# An antibody Fv against 3-hydroxylacyl-ACP dehydratase

The binder covers a patch of helices, a strand and neighbouring loops on a gammaproteobacterial 3-hydroxylacyl-ACP dehydratase, where charged side chains lie beside exposed leucines. All structures and binding effects described here are computed predictions, not laboratory measurements.

Target: MLKHNEICNLIPHTGDMCLLDTVESWDAKKIVCLSNTHKKKNHPLRNSKGLPMLSLMEYGAQAMAVHGCLLADKEGLIMKEGYLAALRDIQITKGWLSDIESELKISAERIYAEKGNMIYTINVYARGKKLISGRATVISRFINRETIS

Starting Fv: VH: EVQLQESGPSLVKPSQTLSLTCSVTGDSVENRSLSWIRKFPGNKLEYMGYILRAGIAFYHPSLKSRISITRDTSKNQYYLQLNSVTTEDTATYYCASRSLDVWGAGTTVTVSS VL: DIVLTQSPATLSVTPGDSVSLSCRASQSVDNELHWYQQKSHESPRLLIKYASTLMSGIPSRFSGSGSGTDFTLSINSVETEDFGMYFCQQDFGPHQTFGGGTKLEIK

The prefixes H: and L: mark the binder's heavy and light chains, and unprefixed residues belong to the target. Numbering runs sequentially along each chain. Each candidate is made from, and compared with, the template, meaning the best design so far.

## Around K74, D73 and L10

Problem. L:E32 lies against A28 and forms a salt bridge with K74. Is L:E32Q predicted to improve on the template?

Solution. No, it is roughly equal, and the template stays. Glutamine keeps the A28 contact without the salt bridge, suggesting that this charge pair adds little.

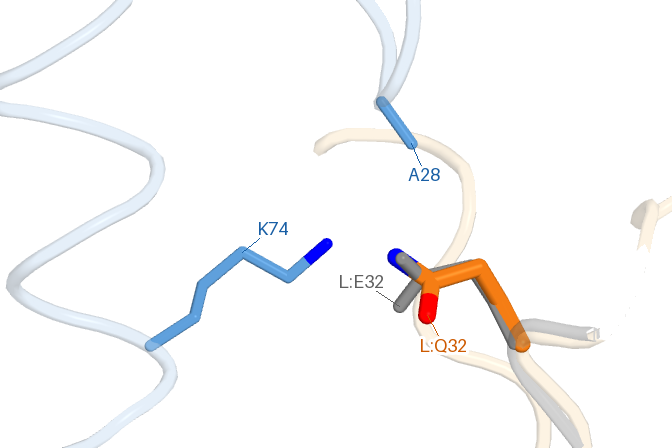
L:E32Q near A28 and K74, with the old side chain gray, the new one orange and target residues blue. Throughout, dashed lines are the polar contacts of just the one model drawn; the text goes by what most predictions agree on, which may be fewer bonds.

Problem. H:N31 makes a backbone hydrogen bond with R145, and H:S33 hydrogen-bonds to D73. Assume H:N31G/H:S33D is introduced. Is binding predicted to drop?

Solution. Yes, it is predicted to drop sharply, and no reliable bound arrangement emerges. Placing a carboxylate beside D73 plausibly causes repulsion, though glycine could also loosen the loop.

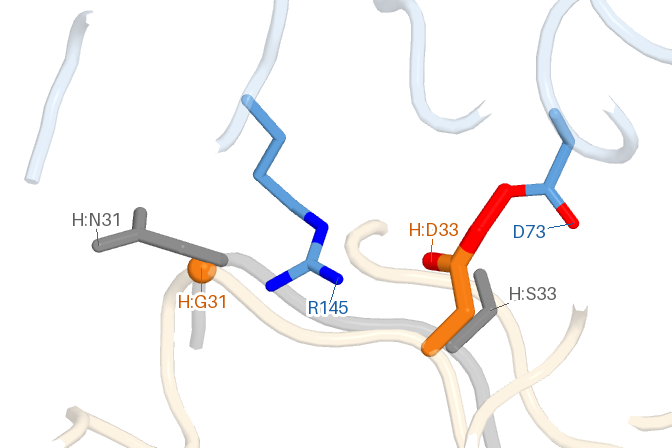
H:N31G/H:S33D with D73 and R145.

Problem. H:I56 rests on L2, E6 and L10, while L:G93 only grazes D27. Would you expect H:I56L/L:G93A to bind more strongly or more weakly?

Solution. More weakly, by prediction. H:L56 loses L10, L:A93 still grazes D27, and L:D91 gains a salt bridge with K74. Leucine's different branching may fit this patch less well, but neither mutation is tested alone.

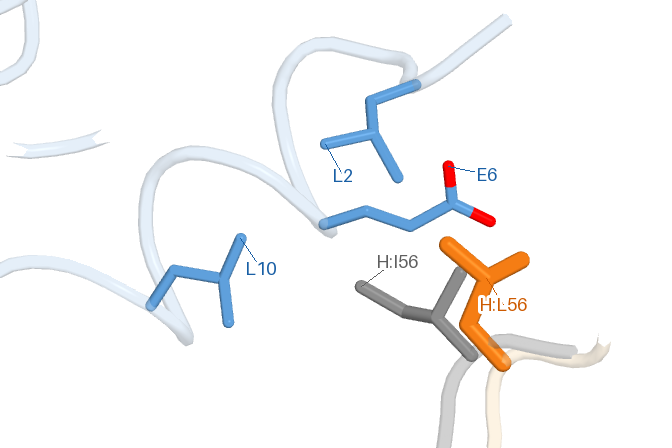
H:I56L with L2, E6 and L10.

## CDR-H3 and CDR-H2

Problem. H:S99 makes only glancing contact with K74. State whether H:S99P is predicted to be favourable or unfavourable for binding.

Solution. Favourable, and it enters the template. Proline packs against E75. H:R98 gains a backbone hydrogen bond with R145 while losing its packing on D73, H:N31 meets I148, and H:F58 meets W26. Closer packing at E75 may help seat the loop.

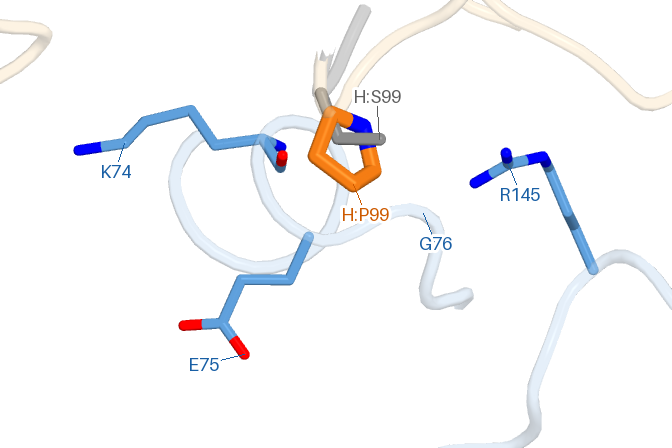
H:S99P with K74, E75, G76 and R145.

Problem. H:A54 brushes N9 and L10, and H:F58 lies against L2, W26 and L70. Is H:A54V/H:F58M a predicted improvement?

Solution. No, it is about level and is not kept. Valine remains peripheral, methionine retains only L2, and H:N31 loses I148. The aromatic ring's wider contacts appear dispensable.

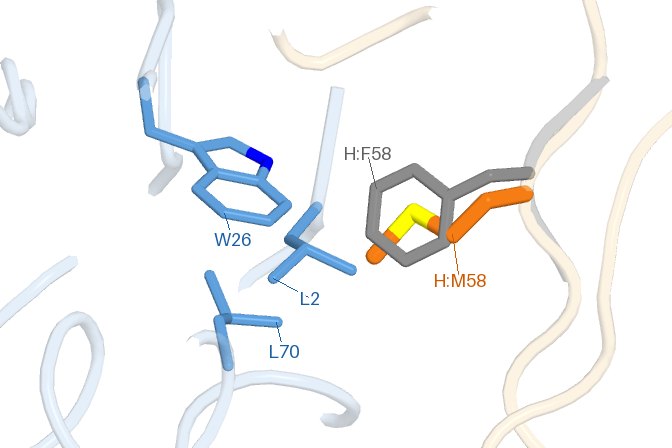
H:F58M with L2, W26 and L70.

Problem. H:F58 covers L2, W26 and L70. H:R98 forms a salt bridge with D73, packs against K74 and makes a backbone hydrogen bond with R145. With H:F58W/H:R98E, is binding predicted to drop?

Solution. Yes, a steep drop is predicted, with no dependable docking. Reversing the charge opposite D73 is a likely cause, although the bulkier tryptophan may also crowd its site.

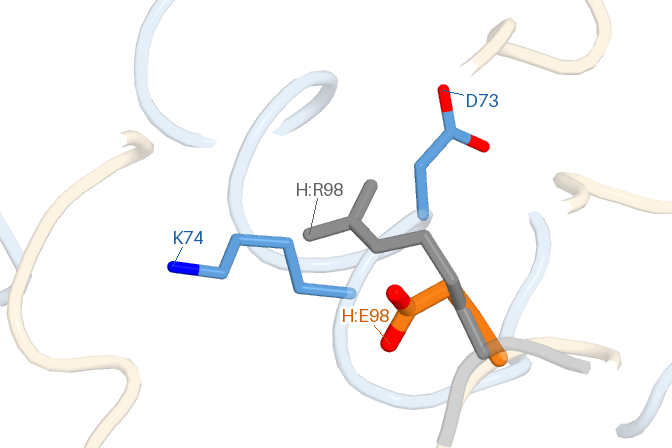
H:R98E with D73 and K74.

## The CDR1 loops

Problem. In the current template, H:D27 just skims I148. Would you expect H:D27R to give a stronger or weaker binder?

Solution. Neither; predicted binding is comparable, so the template stands. Arginine pairs with E146 and lies against S149, while H:F58 loses W26. Contacts with the target's possibly mobile tail may be worth little.

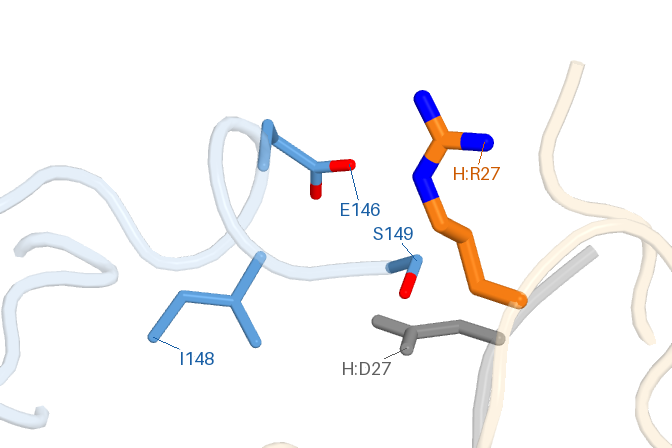
H:D27R with E146, I148 and S149.

Problem. H:N31 rests against I148. Is H:N31Y favourable or unfavourable for predicted binding?

Solution. Neither; it looks neutral and is left behind. Tyrosine also rests against I148, its larger ring finding no new partner.

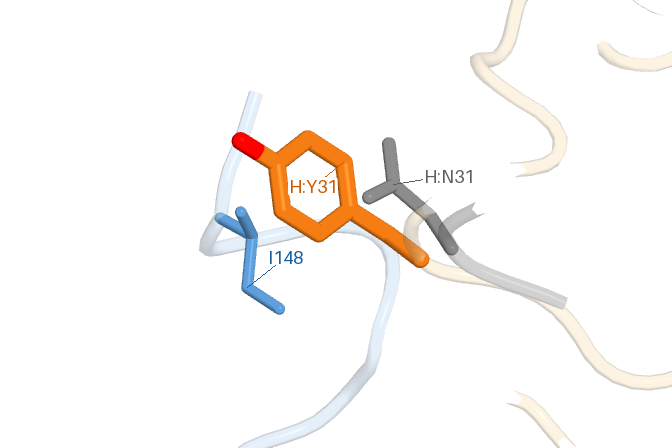
H:N31Y with I148.

Problem. L:D30 forms a salt bridge with K29. Is L:D30Y predicted to improve on the template?

Solution. Yes, and it is carried forward. Tyrosine packs against K29 in place of the charge pair. Lysine has a long hydrocarbon stem, and covering it may be worth more than an exposed salt bridge that competes with water.

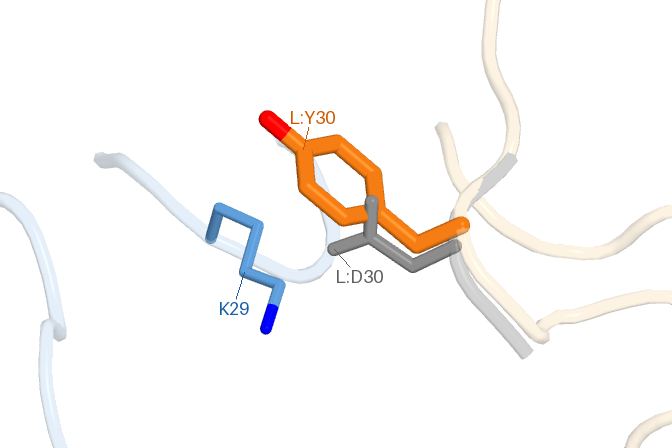
L:D30Y with K29.

## CDR-H2 and CDR-L3

Problem. H:L52 packs against D73. Assume H:L52M is introduced. Is binding predicted to drop?

Solution. No, it is predicted to stay level, and the template is unchanged. Methionine reaches L10 and L70 as well as D73, and H:D101 pairs with R145, but H:F58 loses W26. The gains and the loss may offset each other.

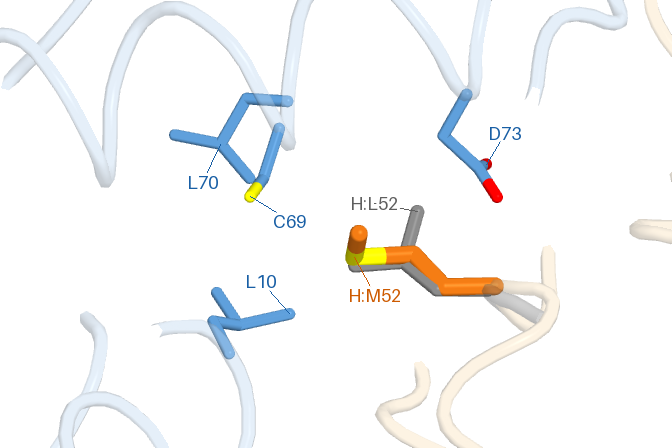
H:L52M with L10, C69, L70 and D73.

Problem. H:I56 now sits on E6 and L10. L:D91 engages K74 through packing, a backbone hydrogen bond and a salt bridge. Would you expect H:I56A/L:D91E to bind more strongly or more weakly?

Solution. The prediction is weaker binding. Alanine keeps only E6, although H:A54 now meets L10. Glutamate preserves the packing and hydrogen bond with K74 but loses the salt bridge, and H:R53 loses its backbone hydrogen bond with D73. Either mutation could be responsible.

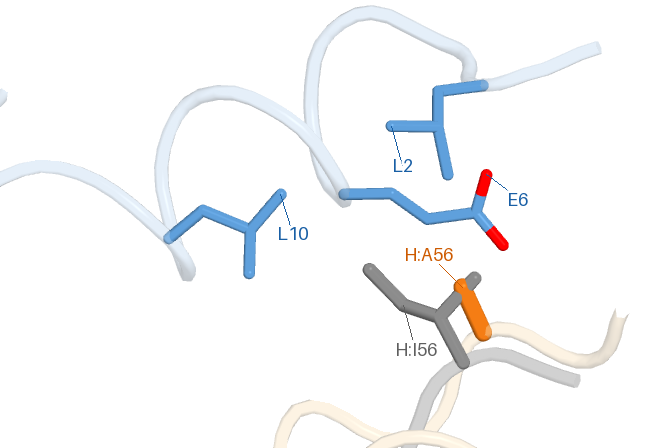
H:I56A with L2, E6 and L10.

Problem. H:L52 lies against D73, and L:G93 brushes W26 and D27. State whether H:L52M/L:G93T is predicted to be favourable or unfavourable.

Solution. Favourable, and both mutations join the template. Methionine touches L70 and D73, while threonine only grazes D27. H:F58 loses W26, and L:E32 comes near the like-charged E75. Since H:L52M alone is neutral, threonine appears to matter, by itself or with methionine, though the contacts do not show why.

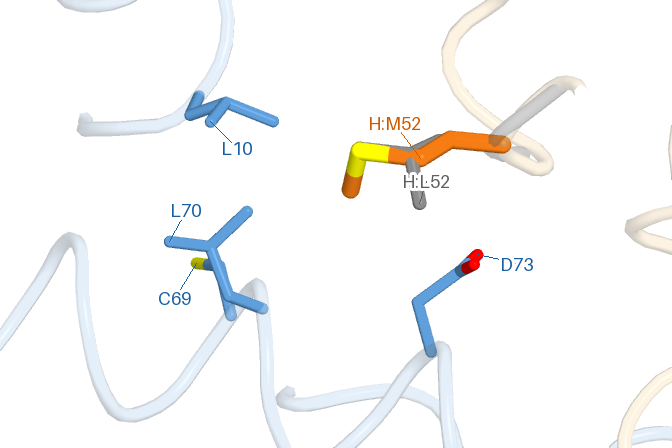
H:L52M with L10, C69, L70 and D73.

## Loop positions on and beside the contact surface

Problem. L:M55 has no lasting contact with the target. Is L:M55L a predicted improvement?

Solution. No, it is roughly equal and is not adopted. Leucine makes no lasting contact either, which probably explains the indifference.

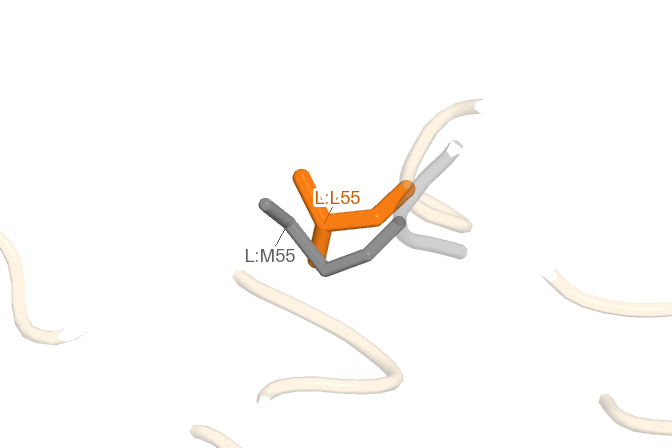
L:M55L, with no target residue close enough to draw.

Problem. H:P99 packs against E75, while H:L100 has no steady partner on the target. With H:P99T/H:L100G, is binding predicted to drop?

Solution. No, predicted binding holds level, and the template remains. Threonine still meets E75, and glycine makes no steady contact. H:R98 loses its salt bridge with D73, while L:E32 is no longer close to E75. Packing at position 99 may matter more than proline's rigidity.

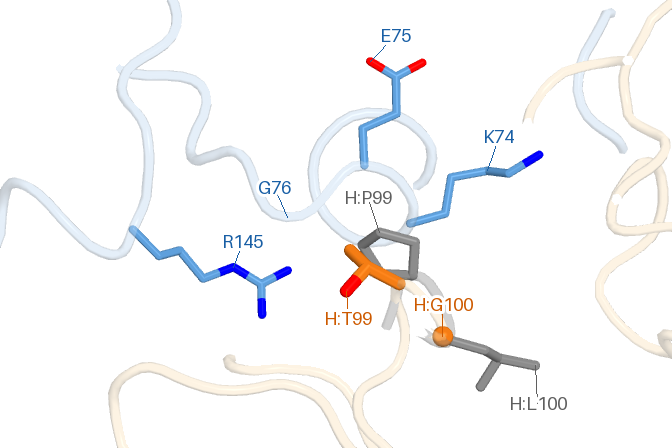
H:P99T/H:L100G with K74, E75, G76 and R145.

Problem. H:A57 makes no persistent target contact, and H:F58 now rests only on L2. Would you expect H:A57T/H:F58I to give a stronger or weaker binder?

Solution. Neither; the prediction is comparable, and the pair is set aside. Threonine finds no partner and isoleucine merely skims L2, again suggesting that position 58 does not need a ring.

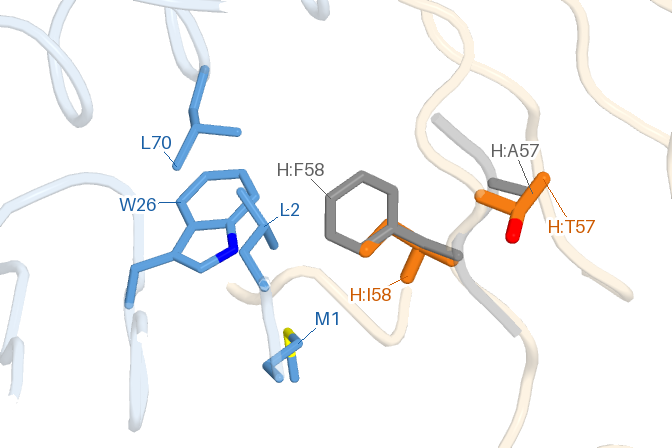
H:A57T/H:F58I with M1, L2, W26 and L70.

Problem. H:A54 lightly touches L10. Is H:A54T favourable or unfavourable for predicted binding?

Solution. Neither; it looks neutral and is not kept. Threonine brushes N9 and L10, and H:R53 loses its backbone hydrogen bond with D73. As with valine, a little extra bulk seems to bring no real packing.

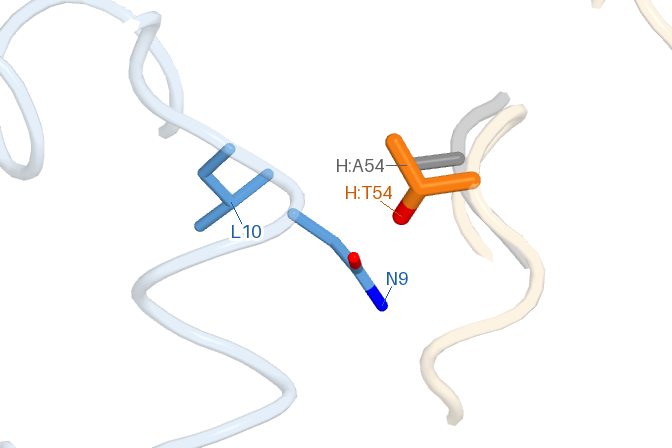
H:A54T with N9 and L10.

Problem. H:P99 lies against E75, and L:N31 has no steady target contact. Is H:P99T/L:N31K predicted to improve on the template?

Solution. No, it is roughly equal, so the template stays. Threonine keeps E75 and lysine finds no partner. H:R98 gains packing on D73, while the backbone hydrogen bonds of H:R53 with D73 and L:D91 with K74 disappear. Threonine again seems an adequate stand-in for proline.

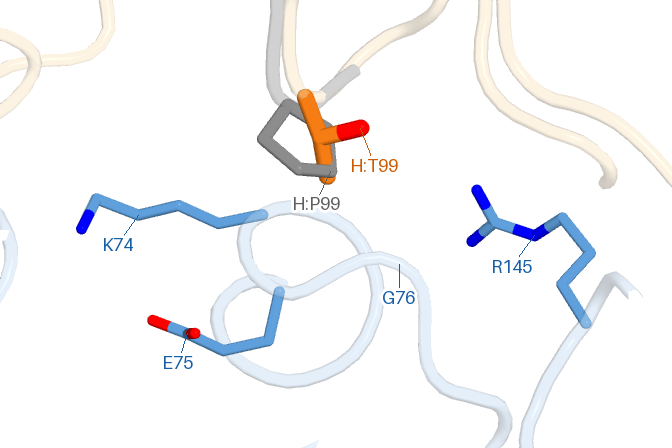
H:P99T with K74, E75, G76 and R145.

## The interface as a whole

The best design carries H:L52M/H:S99P/L:D30Y/L:G93T. It is predicted to bind far better than the starting Fv, with a confidently modelled interface.

Final Fv: VH: EVQLQESGPSLVKPSQTLSLTCSVTGDSVENRSLSWIRKFPGNKLEYMGYIMRAGIAFYHPSLKSRISITRDTSKNQYYLQLNSVTTEDTATYYCASRPLDVWGAGTTVTVSS VL: DIVLTQSPATLSVTPGDSVSLSCRASQSVYNELHWYQQKSHESPRLLIKYASTLMSGIPSRFSGSGSGTDFTLSINSVETEDFGMYFCQQDFTPHQTFGGGTKLEIK

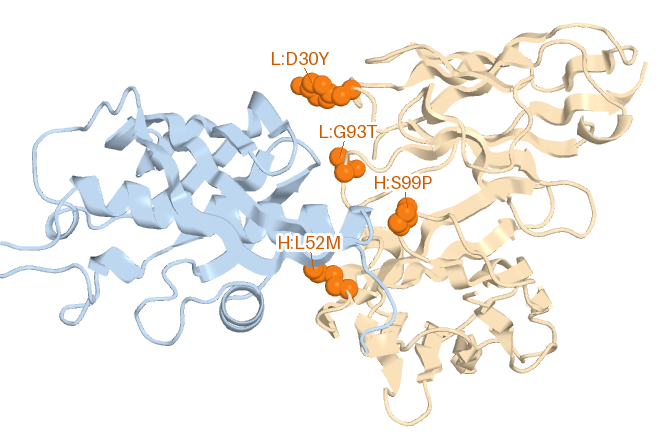
The final complex, with the target pale blue, the binder pale orange and side chains that differ from the start as orange spheres.

The predictions favor a binder centred on D73, K74 and E75. D73 takes hydrogen bonds from H:S33 and H:R53 and a salt bridge from H:R98. K74 is held by L:D91, and E75 by L:Y50 and a compact packing residue at H:99, either proline or threonine.

On the flanks, the predictions favor tyrosine at L:30 over K29, isoleucine at H:56 over L2, E6 and L10, and methionine at H:52 together with threonine at L:93. L:F92 and L:P94, never varied, cover the stretch from W26 to K29.

Avoid acids at H:33 and H:98, facing D73, and be wary of reshaping or shrinking H:56, though these warnings all come from paired mutations. Little is predicted to be gained from extra contacts with the target's tail or from modest changes at H:54, H:58 and positions away from the target.